The target is a thioredoxin domain-containing protein from Paenibacillus.

Target sequence: MHSKLDRIFRAKAGDRDELLQNYSVGDLFPSEPIVLEGEERFLFCFISLYCLDCVDLLPHLNKMSELFSGEFILFTDASHEENMEIADHFGYKFTLISCTKEELAMKYRVYLTPFIYVLDSNSVVIAAHNVQNEAELMRLLKSLSLLKPLTTAEAGGSS

Starting minibinder sequence: NSSFIKSEFAKNAKEKSDEEFLELIREYYKAKGYSKIASFFSDEELLEIVDNYLEKRGLEKKKQ

Predicted complex (target, then binder):
């Protein structure tokens, strides 16, 4: 873990890096208060505005949320008001959650950003990965068969 | 363009002043159309973002 995006955690974890673990596939994820209903899969995407790679990801998230076979939820370290401005700027229609530094590390076990967890409807982790950019996120979702099928209209359209 | 501006962060990073980095990161946000998002941050926070970017790529600033 060498990204400065983890600096909120690195100072605490200097000589204890081996104790910092994300949730693993098969773990029960602490998704409260988010209700996991209406879909079979949920993508929890975690970013930091102190990470330029995360900032570069922002314009791609609408497309990713539309292509993901399930519900997409974005978590940021911005304030609620800043999240509203970001959502307004990009036209986001998915849920956008403001997180504290403590929640990222202690509740969600996120130490590198951008980071994703994919959950099933029982809040069980199906995938947990650090991704660096839109292309990596797309490849990951494709490899896990988590993208919506193409239709004739979508195959013939721009995107 | 924003790709060119990002490449400028790394170029001669050890020789750039804080003011030069601030100018570059502000140009980056302007080129992306993110001036509103850039306004969330103080100068110290913008420099932190630059530091994070450079560290992730194994680079360092000479001036701190």
């Amino acid at each position: 873990m060498h990204s400065k995006l983890d600096r909120i955690f690195r100072a605490k974890a200097g000589d204890r890096d081996e104790l910092l673990q994300n949730y693993s596939v098969g773990d029960l994820f602490p998704s409260e208060p988010i209700v996991l209903e209406g879909e079979e899969r949920f993508l929890f995407c975690f970013i930091s505005l102190y990470c330029l790679d995360c900032v570069d990801l922002l314009p791609h998230l609408n497309k990713m949320s539309e292509l993901f076979s399930g519900e997409f939820i974005l978590f940021t370290d911005a304030s609620h008001e800043e999240n509203m401005e970001i959502a307004d700027h990009f036209g986001y229609k998915f849920t956008l959650i403001s997180c504290t530094k403590e929640e990222l590390a202690m509740k969600y076990r996120v130490y590198l950003t951008p980071f994703i967890y994919v959950l099933d409807s029982n809040s069980v982790v199906i995938a947990a990965h650090n991704v660096q950019n839109e292309a990596e996120l797309m490849r990951l979702l494709k490899s896990l068969s988590l993208l919506k099928p193409l239709t004739t209209a979508e195959a013939g359209g721009s995107s | 363009n924003s790709s060119f501006i990002k490449s400028e962060f790394a170029k001669n990073a050890k020789e750039k002043s804080d003011e030069e980095f601030l100018e570059l990161i502000r140009e980056y946000y302007k080129a992306k159309g993110y001036s509103k998002i850039a306004s969330f941050f103080s100068d110290e926070e913008l420099l932190e973002i630059v530091d994070n970017y450079l560290e992730k790529r194994g680079l360092e600033k000479k001036k701190q």

All structures and binding effects described here are computed predictions rather than measurements.

What happens when the binder takes Ile37→Met in helix 3 and Glu45→Gln in helix 4? The variant scores above the starting design and becomes the parent, the best design so far, on which the next step builds. Ile37 lay against the target's Ile86 and Phe90, whereas the flexible Met37 reaches Leu58. Gln45 keeps glutamate's packing and hydrogen bond with target Tyr50. Binder Tyr28 and Tyr34 also gain target Val55 and His89, respectively. Better hydrophobic fit may be responsible, but neither swap is tested alone.

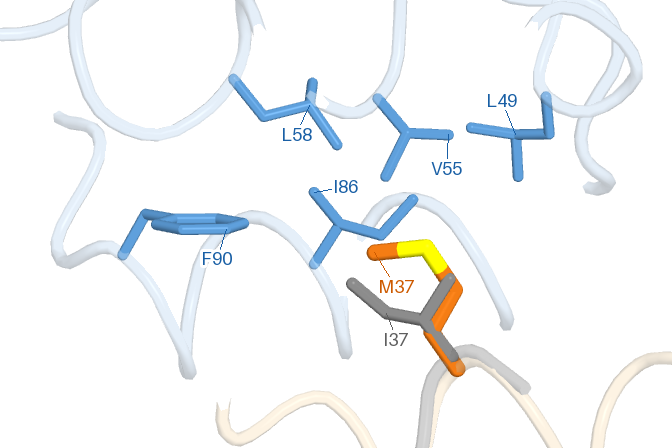
Ile37→Met near target Val55, Leu58, Ile86 and Phe90, with the old side chain gray, the new one orange and target residues blue. These views use one predicted model apiece and draw its polar contacts as dashes; the description keeps to bonds found in a majority of the models.

How does the binder fare with Tyr28→Phe in helix 2 and Phe40→Trp in helix 3? It scores level with the parent, which stays. Phe28 still covers the target's Leu52 and Val55, but has no hydroxyl to hydrogen-bond with Asp56. Trp40 meets the same target residues as Phe40: Leu49, Glu82, Glu85 and Ile86. Both swaps could be neutral, or they could cancel.

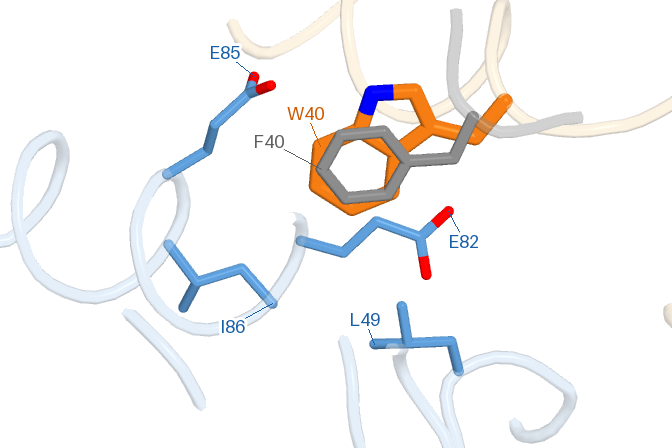
Phe40→Trp beside target Leu49, Glu82, Glu85 and Ile86.

What about Tyr28→His together with Lys56→Gln in helix 4? This pair scores far below the parent. His28 retains the hydrogen bond to target Asp56 but no longer reaches Val55. Neutral Gln56 gives up lysine's salt bridge to target Asp53 and its hydrogen bond to Gln132. Either loss could matter.

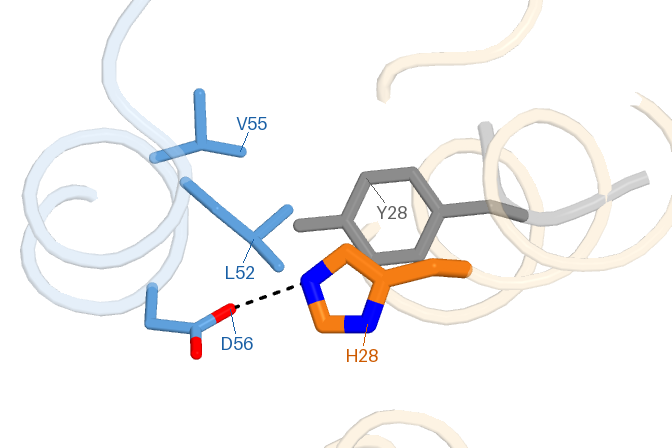
Tyr28→His beside target Leu52, Val55 and Asp56.

What follows from Gln45→Glu and Glu55→Lys, both in helix 4? The variant scores about even, and the parent is kept. Either side chain at binder position 45 packs and hydrogen-bonds with target Tyr50, and neither at 55 holds a lasting contact. These positions appear tolerant of charge changes.

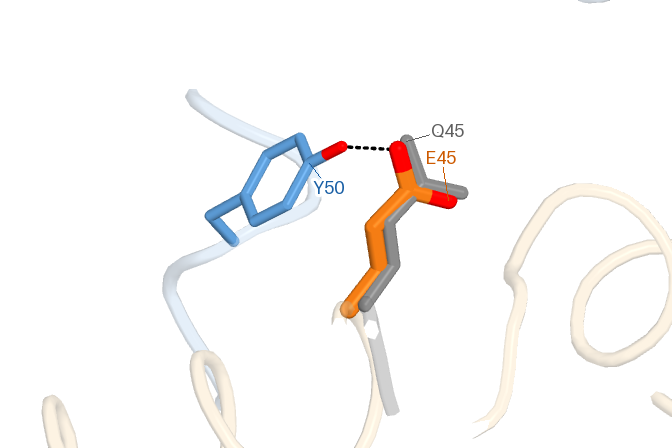
Gln45→Glu beside target Tyr50.

What does Phe40→Tyr do alone? It scores far below the parent. Of the target residues that Phe40 touched, Tyr40 keeps only Glu85, losing Leu49, Glu82 and Ile86. A hydroxyl is costly to bury against hydrocarbon, which may push the ring out of this partly greasy site.

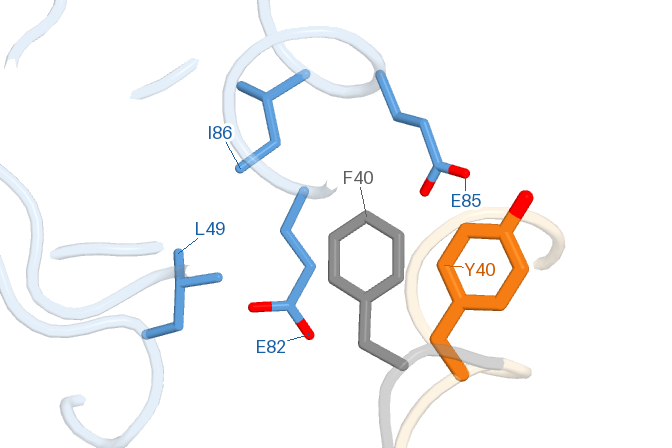
Phe40→Tyr beside target Leu49, Glu82, Glu85 and Ile86.

How do Lys6→Val in helix 1 and Phe41→Tyr in the loop after helix 3 turn out? Together they score far below the parent, with no reliable binding arrangement predicted. In the parent, Lys6 forms a salt bridge with target Asp56, which valine cannot do, and Phe41 rests on target Leu49 and Tyr50. Without a dependable structure, the blame cannot be divided.

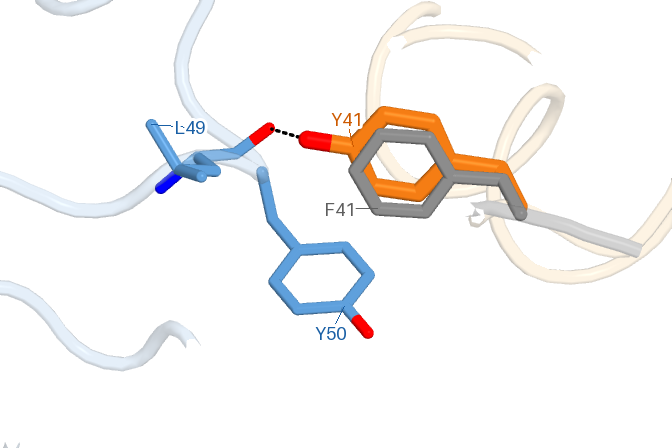
Phe41→Tyr with target Leu49 and Tyr50.

And Phe40→Trp by itself? This swap scores above the parent and is carried forward. Trp40 touches the same target Leu49, Glu82, Glu85 and Ile86, while binder Met37 leaves Leu58. With no new partners to explain the gain, a reasonable guess is that the larger ring covers the site more fully. The earlier tie now suggests that Phe28 offset this benefit.

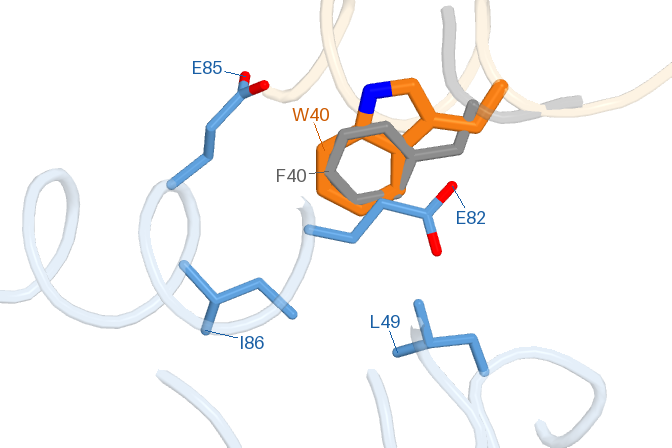
Phe40→Trp against target Leu49, Glu82, Glu85 and Ile86.

What comes of Lys6→Ile with Ile49→Met in helix 4? The result scores below the new parent. Ile6 loses the salt bridge to target Asp56 and only grazes Leu52. Met49 keeps isoleucine's partners, target Tyr50 and Leu52, but nearby binder Glu48 and Asn52 lose hold of Tyr50. The missing charge, a shift in helix 4, or both could account for the drop.

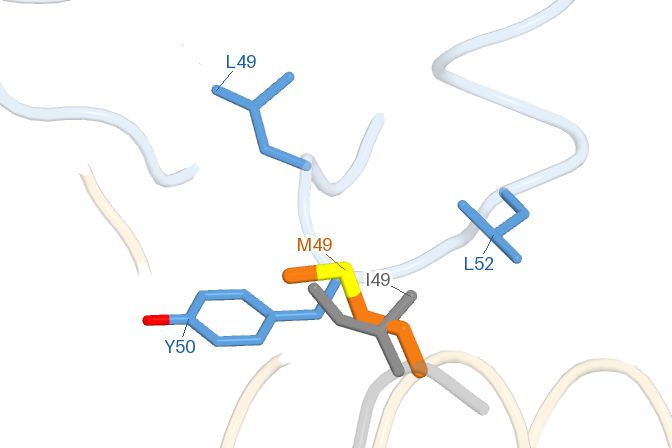
Ile49→Met beside target Leu49, Tyr50 and Leu52.

Where does Tyr28→Phe land when paired with Glu48→Gln in helix 4? It scores far below the parent. Phe28 again packs without a hydrogen bond to target Asp56, and Gln48 lacks glutamate's contact with target Tyr50. This fits a useful role for the Tyr28 hydroxyl, though Gln48 may share the cost.

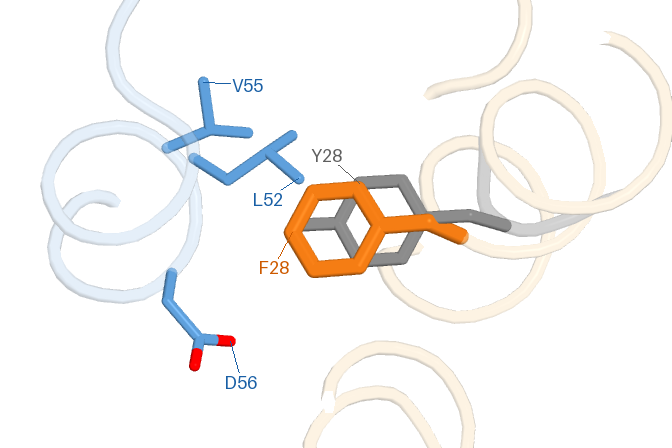
Tyr28→Phe beside target Leu52, Val55 and Asp56.

How does Tyr28→His perform on its own? It scores below the parent. The smaller ring keeps target Leu52 and the hydrogen bond to Asp56 but loses Val55, and binder Lys32 loses its salt bridge to Asp56. A hydrogen bond at this position is apparently not enough without tyrosine's reach.

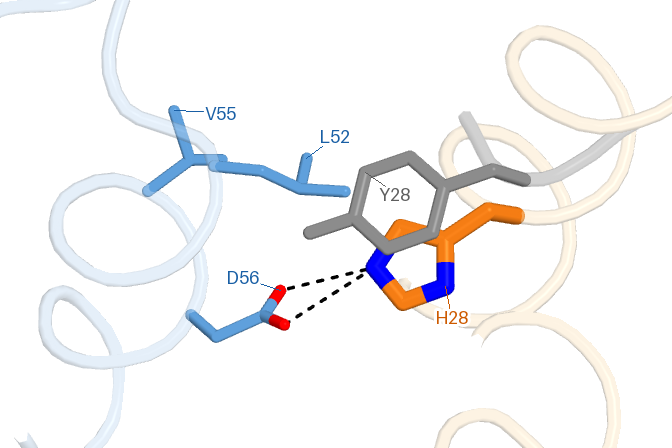
Tyr28→His with target Leu52, Val55 and Asp56.

What if the swap is Tyr28→Ile instead? The variant scores far below the parent. Ile28 touches target Leu52 but neither Val55 nor Asp56, and binder Tyr34 and Met37 also come away from Val55. Tyrosine probably suits this spot because its ring covers hydrophobic surface while its tip reaches the acid, and isoleucine is too short and nonpolar to do both.

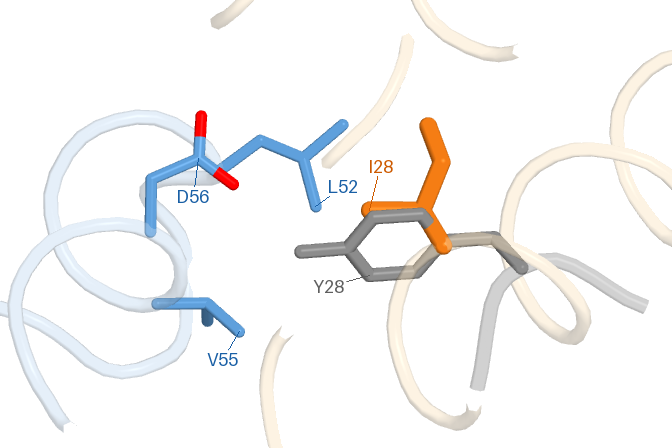
Tyr28→Ile beside target Leu52, Val55 and Asp56.

What is the effect of Lys32→Tyr in helix 2 with Lys36→Phe in helix 3? They score far below the parent, and the model finds no trustworthy placement for the binder. The lysines had formed salt bridges with target Asp56 and Glu85, respectively. Uncharged rings cannot replace those pairings, a plausible but unconfirmed cause.

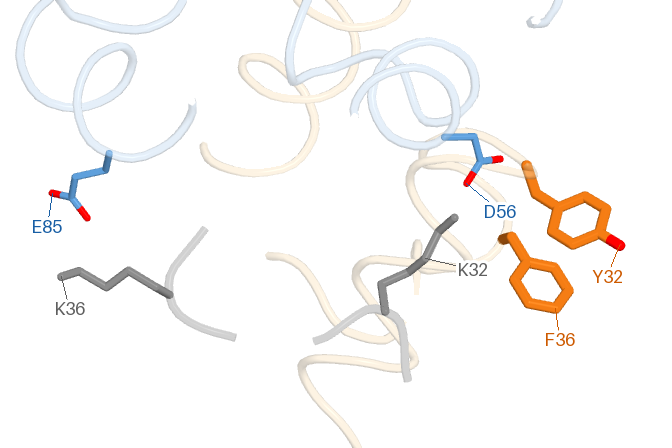
Lys32→Tyr and Lys36→Phe, laid onto the parent's pose, near target Asp56 and Glu85.

How do Ile49→Leu and Lys56→Arg compare with the parent? They score far below it. Leu49 keeps target Tyr50 but trades Leu52 for Cys51. Arg56 preserves the salt bridge to target Asp53 and the hydrogen bond to the Thr113 backbone, yet loses Gln132. Binder Tyr28 and Met37 also slip off target Val55. Shape seems to matter even when chemistry is conserved, though the two swaps cannot be separated.

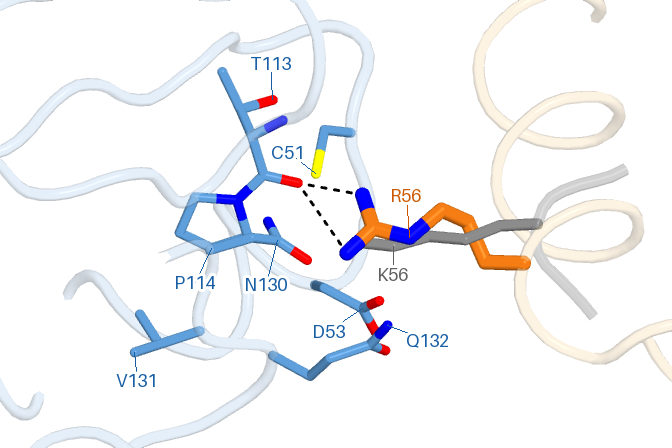
Lys56→Arg among target Asp53, Thr113 and Gln132.

What happens with Lys6→Pro and Lys32→Tyr? The pair scores below the parent. Both lysines had salt bridges to target Asp56, whereas Pro6 makes no stable contact and Tyr32 merely brushes Asp56 and Pro59. Binder Phe9 also leaves target Leu52, perhaps because proline disturbs helix 1.

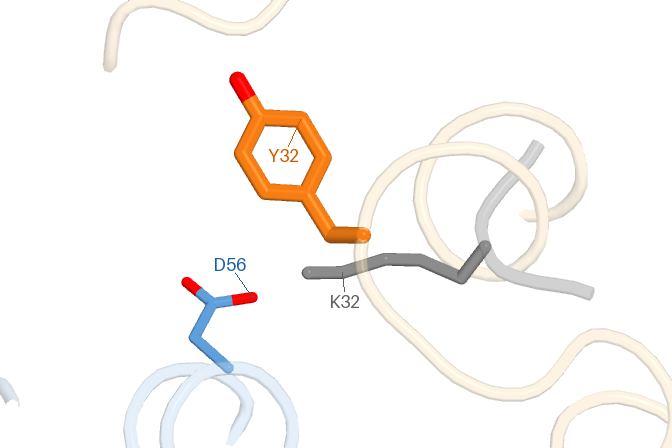
Lys32→Tyr beside target Asp56.

And Trp40→Tyr with Arg57→Leu in helix 4? This combination scores far below the parent. Tyr40 hydrogen-bonds to target Glu85 but abandons Leu49, Glu82 and Ile86, echoing the earlier tyrosine here. Leu57 loses arginine's salt bridge to target Asp53, which may add to the penalty.

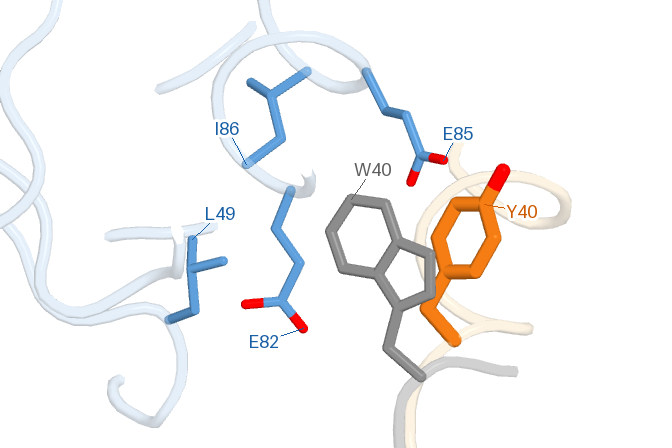
Trp40→Tyr beside target Leu49, Glu82, Glu85 and Ile86.

What do Phe9→Tyr in helix 1 and Tyr53→Phe in helix 4 change? The variant scores about the same as the parent and is not kept. Both rings pack against target Leu52 before and after, so a hydroxyl seems to matter little at either position.

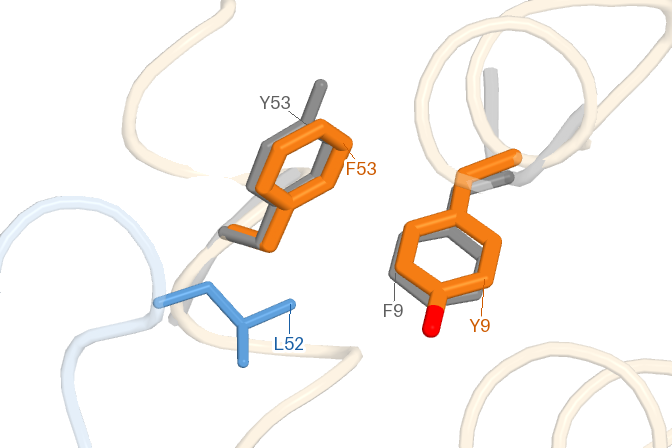
Tyr53→Phe and Phe9→Tyr around target Leu52.

How does Glu55→His fare? It scores on a par with the parent, which remains. Glu55 only skimmed target Lys4, while His55 lies against target Arg10 and hydrogen-bonds to its backbone. The added contacts bring no predicted gain, possibly because they are peripheral.

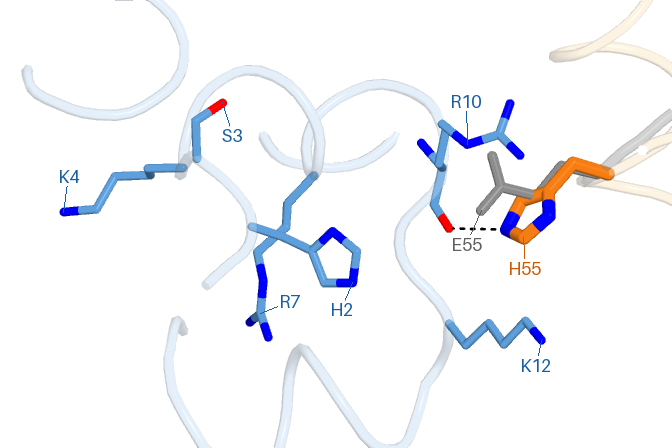
Glu55→His near target Lys4 and Arg10.

What results from Phe9→Met with Ser35→Glu in helix 3? The variant scores above the parent and replaces it. Met9 packs on target Leu52 as Phe9 did, and neither residue at 35 has a steady target partner. The contacts do not explain the gain. Methionine might fit more closely, or glutamate might stabilize the helix, but neither is tested alone.

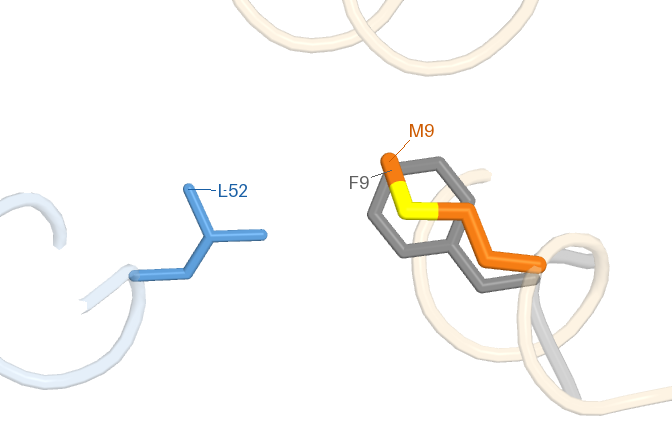
Phe9→Met beside target Leu52.

This design is the best overall. It carries Phe9→Met, Ser35→Glu, Ile37→Met, Phe40→Trp and Glu45→Gln, scores far above the start, and has a confidently predicted interface.

Final sequence: NSSFIKSEMAKNAKEKSDEEFLELIREYYKAKGYEKMASWFSDEQLLEIVDNYLEKRGLEKKKQ

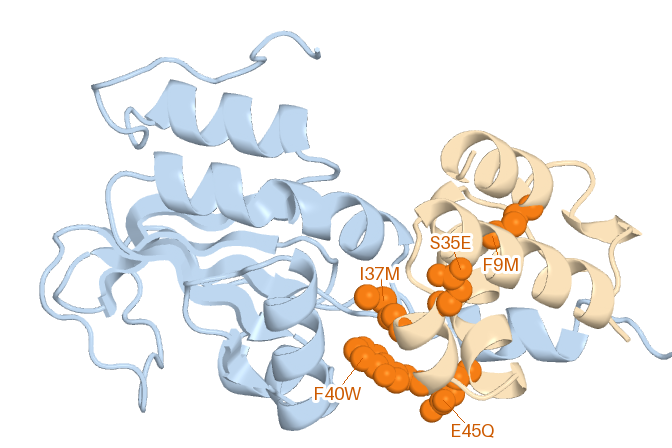
The final complex, with the target pale blue, the binder pale orange and side chains that differ from the start as orange spheres.

The predictions favor a binder that covers the target's Leu49, Tyr50, Leu52 and Val55 with hydrophobic side chains. Binder Met9, Ile49 and Tyr53 gather around Leu52, while Tyr34 and Met37 cover Val55. Phe41 and Ile49 rest on Tyr50, joined by Glu48 and by hydrogen bonds from Gln45 and Asn52. The clearest preferences are tyrosine at binder position 28, combining a ring with a hydrogen bond to target Asp56, and tryptophan at 40, spanning target Leu49 and Ile86.

Around this core, the predictions favor lysines facing the target's acids: binder positions 6 and 32 at Asp56, 36 at Glu85, and 56 at Asp53, although these were only changed alongside other swaps. Binder positions 45 and 55 appear forgiving. The changes to avoid are tyrosine at 40, smaller or hydroxyl-free side chains at 28 and, less certainly, replacing Ile49 or those lysines.